Biochemist: The target is an archaeal RNA-processing protein, possibly just one domain of it. What is the site like?

Structural biologist: It spans helices, strands and loops, mixing hydrophobic and charged side chains. All structures and binding outcomes here are computed, and none is measured.

Biochemist: Here is the target: MEELIKIPDDRIGVLIGPKGSVRAKIAKKGKCKIEIDSQYGEVFIEGEGEEFFRAVDVIKAIGRGFSPERAFKLFEHDYLLKIIDITDYTGKSKSTQKAKRGRVIGRKGLARTEIEKKTHALISVQGKTVAIIALPDEMNKAEEAVKMLLQGAKHDTVDRYLDGHGANKFEL

And the starting design, an 84-residue helical minibinder: MRRRRRRRRLINRLLRYFVIFAAMFKRAMKKKDRSDSWLEYLFKLMEEVAEELAKVAGGDDDLERLHRSFMEVVEEFREELRRR

Here is the predicted structure of the unmutated complex.
Amino acid sequence: MEELIKIPDDRIGVLIGPKGSVRAKIAKKGKCKIEIDSQYGEVFIEGEGEEFFRAVDVIKAIGRGFSPERAFKLFEHDYLLKIIDITDYTGKSKSTQKAKRGRVIGRKGLARTEIEKKTHALISVQGKTVAIIALPDEMNKAEEAVKMLLQGAKHDTVDRYLDGHGANKFEL
Amino acid sequence: MRRRRRRRRLINRLLRYFVIFAAMFKRAMKKKDRSDSWLEYLFKLMEEVAEELAKVAGGDDDLERLHRSFMEVVEEFREELRRR
């Protein structure tokens, strides 16, 4: 199976790593072949099975601002990746996108930190996306909290949602 | 054109999640390290992925074959759950 992944040009160096070490580790763990066209930010990946699909998600996570160490949680256990497109909430206005990114981070990073603390998720805000790495039973809660912030909900409202008990059942 | 790219991304995501969920289910069944409710929950996610694929598979022989392969796995795992 083959997949083409586009990542921002400024994330290619992180994906390659010192002397190609990050790319090599992804290829080994994912049991896959990786070819990077750094000129266009294009990553060609070929493989099959679960480890290959987890490698695809690791590459996407690095592209969305996660460090390799944090992205590699997607190999270790039952962690999943979700990517939220901020433009679904703002359109193409760059000033609105900047404001929406700020809402997810919050003053002194407190909004993002509170979501991470209460859901045990990892959250990365990069460019036009919010990316979430979380366990299956925590993902919906983390995603909904982020979406509430993007939609303009007050932080108190999000905090009460995060403290609620009804979020344990999964929905896709 | 945008609709086609969005549909293709959806299909790729559904395949990725199904493979990952199936692997998680098989490991949990073999190691017996998860509760029945956790296994039933993961099984329900697999069913939902298969249903979403069915919604977009119409008229495409390859996608309909893929959906049938998903359903074969779903039926196998349903039987495994009934035996617990």

Each round makes swaps in the running best. First, is R16Q+R27E bad news for binding?

Structural biologist: Yes, predicted binding suffers badly. In the binder's first helix, R16 pairs with the target's E3 and D57, and R27 with its E50. The variant has no reliable placement. Removing one positive charge and reversing another probably suits these acids poorly, though either swap could be responsible.

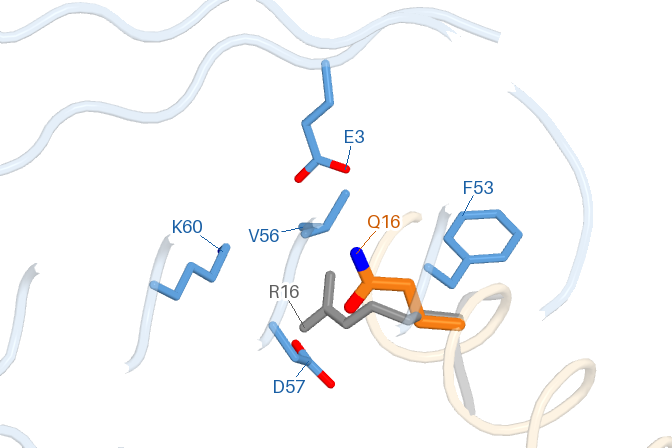
R16Q on the earlier pose near target E3, F53 and D57, with the old side chain gray, the new orange and target residues blue. Throughout, dashed lines are the polar contacts of just the one model drawn; the text goes by what most predictions agree on, which may be fewer bonds.

Biochemist: Is R27A+L45I harmful or helpful?

Structural biologist: Very harmful, the model suggests, and the docking is uncertain. Alanine cannot keep the salt bridge to target E50, while isoleucine reshapes a second-helix side chain that rests against target F170. Their effects can't be separated.

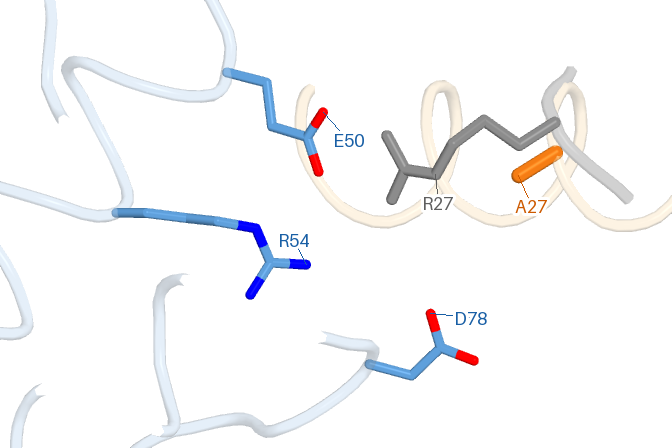
R27A on the earlier pose, near target E50, R54 and D78.

Biochemist: What's the likely effect of M24K+L45A?

Structural biologist: Likely a large loss in binding, with no dependable pose. Binder M24, in the first helix, lies against target D78 and P136. Lysine may put charge where a greasy chain fits better, and alanine may be too short to reach target F170.

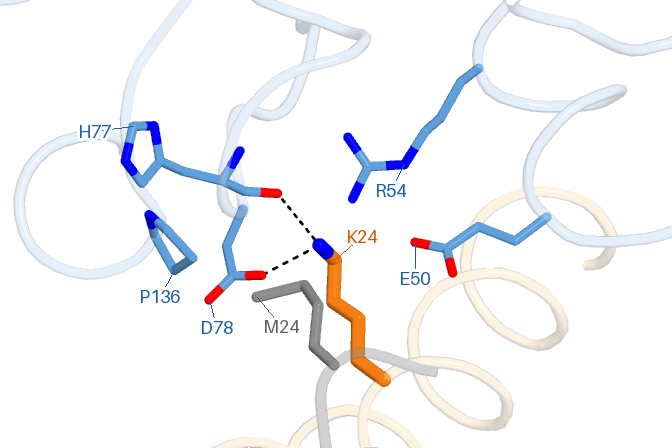
M24K beside target D78 and P136.

Biochemist: Does R27N+R34L spell trouble?

Structural biologist: Yes, predicted binding falls steeply, and no convincing pose emerges. Neither new residue can form a salt bridge, so the binder gives up both R27's link to target E50 and the link from R34, in its loop, to target D78. The starting design remains the running best.

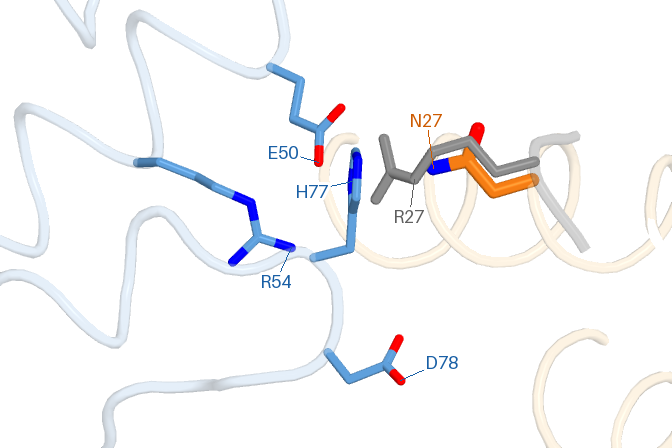
R27N near target E50, R54 and H77.

Biochemist: Does R9H+L15I hurt or help?

Structural biologist: It helps, by prediction, and both swaps carry forward. Position 9, early in the first helix, has no stable contact before or after in this comparison. Binder L15 touches target M1 and F53, while I15 keeps only F53. These contacts don't explain the gain.

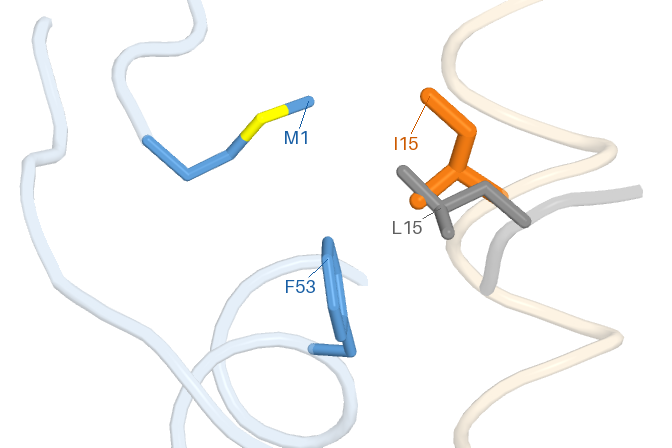
L15I beside target M1 and F53.

Biochemist: What should we expect from N12F+S35P?

Structural biologist: A likely gain in binding, and both are kept. Binder N12 only grazes target E3, whereas F12 nestles among the target's M1, E3, F52, F53 and V56. An aromatic ring plausibly suits that largely hydrophobic patch. In the binder's loop, P35 newly brushes target D137, and nearby W38 meets target D78. Some polar links go, including binder R16's bridge to target E3. Neither swap is tested alone.

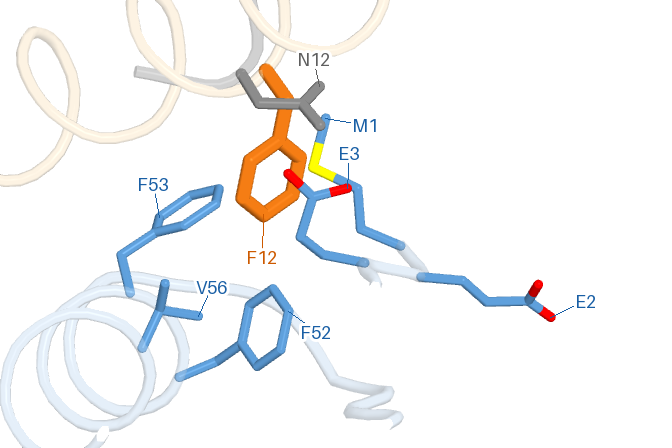
N12F among target M1, E3, F52, F53 and V56.

Biochemist: Is R13D bad news for binding?

Structural biologist: No, good news: predicted binding rises, and D13 joins the running best. Binder R13 has no lasting contact, and the aspartate sits near target E3, which should repel it. Elsewhere, binder W38 gains a hydrogen bond to target D137, and binder Y41 meets target L80. The benefit may be indirect, perhaps from trimming positive charge on an arginine-rich helix.

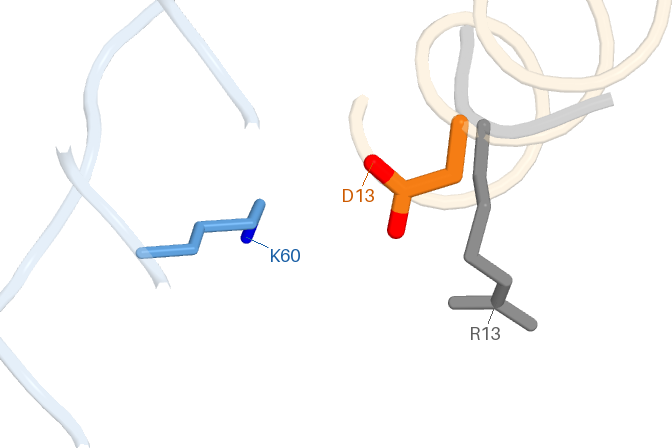
R13D with target K60.

Biochemist: Is V19G+F21L harmful or helpful?

Structural biologist: Neither, the model suggests, so it isn't kept. In the first helix, V19 lies against target E50 and F53, and F21 against target L80. The smaller replacements only skim F53 and L80, and binder F12 and I15 lose touch with F53. A new salt bridge from binder D13 to target K60, and binder L45 meeting target K82, may compensate.

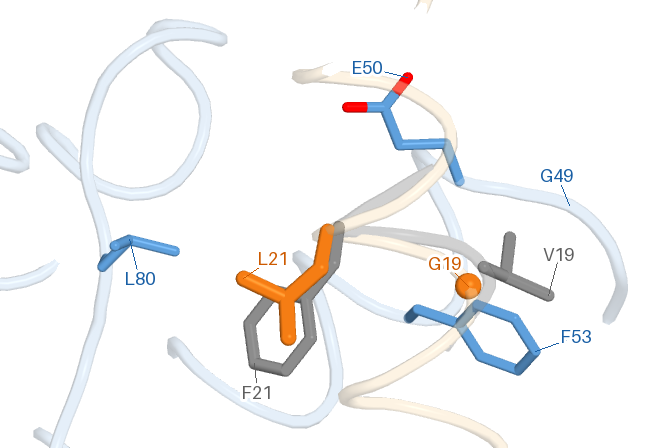
V19G+F21L near target E50, F53 and L80.

Biochemist: What's the likely effect of I15H+M24V?

Structural biologist: Likely no real change, and the running best stays. Binder I15 by now touches both M1 and F53 on the target, and histidine does the same. Valine at 24 keeps target D78 but loses L80 and P136, while binder L42 picks up P136. Both positions seem to have some latitude.

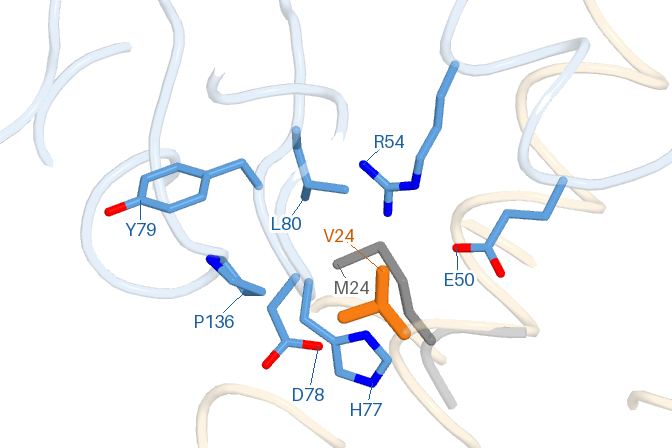
M24V near target D78, L80 and P136.

Biochemist: Is R16I+I20V bad for binding?

Structural biologist: Yes, predicted binding drops sharply, leaving no trustworthy pose. Binder R16 lies along the target's F53, V56 and K60 and pairs with its D57, which isoleucine cannot do. Valine also shortens binder I20, which sits against target F53 and R54. Either loss could matter.

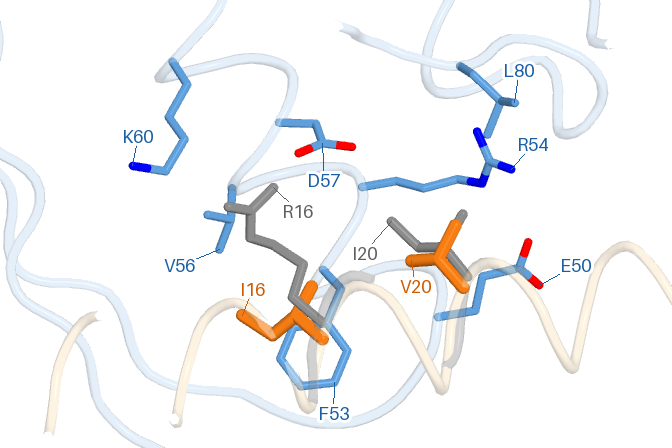
R16I+I20V on the earlier pose, near target F53, R54 and D57.

Biochemist: Does R34I hurt or help?

Structural biologist: It hurts greatly, by prediction. The loop arginine's salt bridge to target D78 disappears, and isoleucine finds no stable partner. Binder R16 also slips away from target V56 and K60, and gains such as binder D13 pairing with target K60 don't make up for it. As a lone swap, this is the clearest evidence for keeping R34.

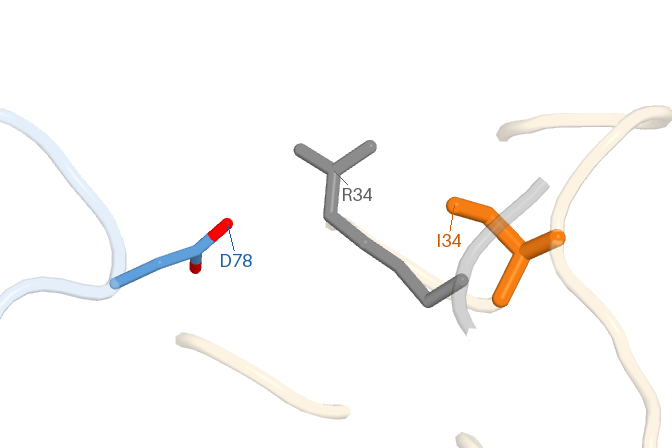
R34I with target D78.

Biochemist: What should we expect from F12Q+R16H?

Structural biologist: Likely a loss in binding. Glutamine gives up the ring's hydrophobic patch and just brushes target E2 and E3. Histidine still touches target F53 and V56 and hydrogen-bonds to the F53 backbone, but its link to target D57 becomes a hydrogen bond instead of a salt bridge. Binder H9 also loses a hydrogen bond it has acquired to target E3. Keeping a polar link to D57 may limit the damage.

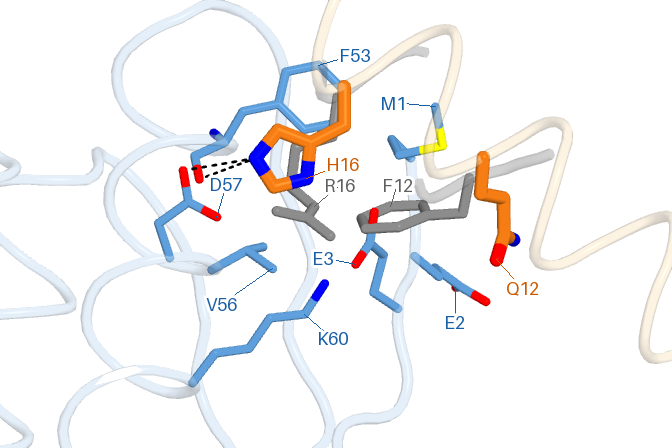
F12Q+R16H near target E3, F53, V56 and D57.

Biochemist: Does R16F+A23H spell trouble?

Structural biologist: Yes, predicted binding is far weaker, and the placement is unreliable. Phenylalanine offers target D57 neither charge nor a hydrogen bond. Binder A23, further along the first helix, sits against target E50, where histidine may be too bulky. Either could be the cause.

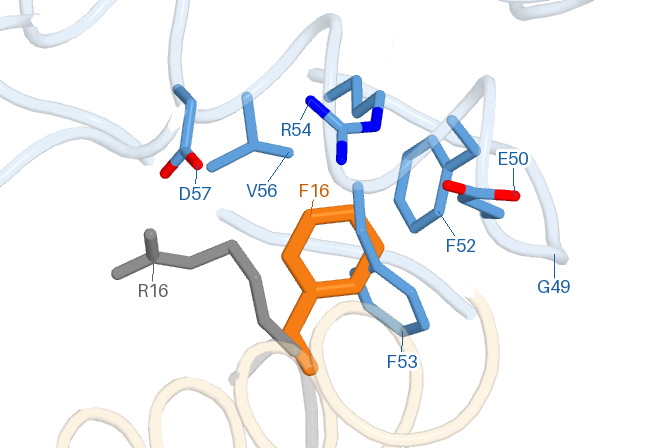
R16F on the earlier pose, near target F53, V56 and D57.

Biochemist: Is S69E harmful or helpful?

Structural biologist: Neither, the model suggests, so it isn't adopted. This position in the binder's third helix has no stable target contact as serine or glutamate, which probably explains the indifference.

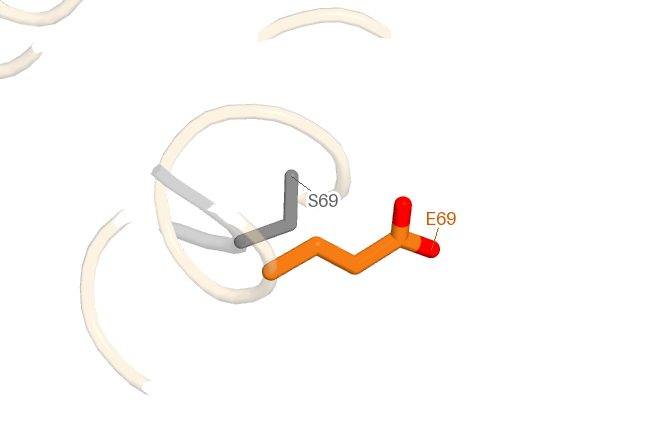
S69E, with no target residue close enough to draw.

Biochemist: What's the likely effect of V19T+R34E?

Structural biologist: Likely a loss in binding. Threonine keeps valine's contacts with target E50 and F53 and adds G49. Glutamate forfeits the bridge to target D78, and binder W38 loses D78 too. Given R34I, the missing arginine is the likelier cause, though the contacts don't explain why this loss is milder.

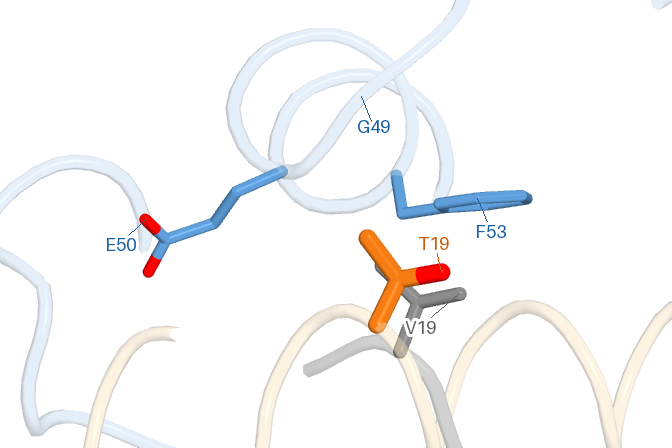
V19T beside target G49, E50 and F53.

Biochemist: Which design comes out best overall?

Structural biologist: The one carrying R9H+N12F+R13D+L15I+S35P. It is predicted to bind far better than the start, with a confidently modelled interface.

Its sequence is: MRRRRRRRHLIFDLIRYFVIFAAMFKRAMKKKDRPDSWLEYLFKLMEEVAEELAKVAGGDDDLERLHRSFMEVVEEFREELRRR

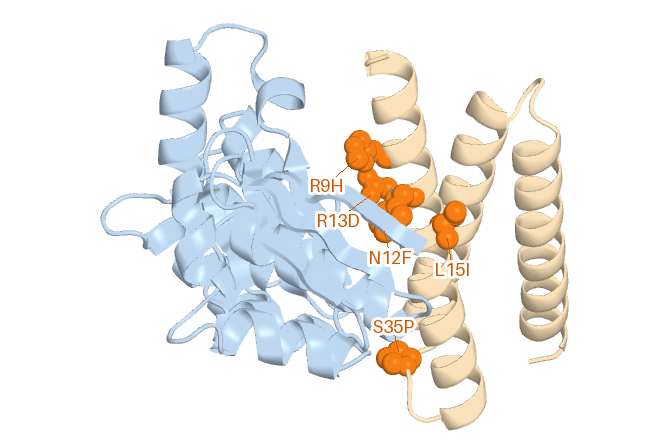
The final complex, with the target pale blue, the binder pale orange and side chains that differ from the start as orange spheres.

Biochemist: So what does this target want from a binder?

Structural biologist: The predictions favor a helix that covers the target's F53 patch, with an aromatic ring at binder position 12 and I20 alongside, while binder W38 and Y41 cover the region around target P136. They also favor arginines at binder 16, 27 and 34, facing target D57, E50 and D78. Only R34 is tested alone, but every variant replacing any of these arginines fares worse.

Aspartate is preferred to arginine at binder 13, and 15, 19, 21, 24 and 69 appear more forgiving. The predictions argue against stripping or reversing those three positive charges and, more tentatively, against a polar residue at 12, bulk at 23 or lysine at 24.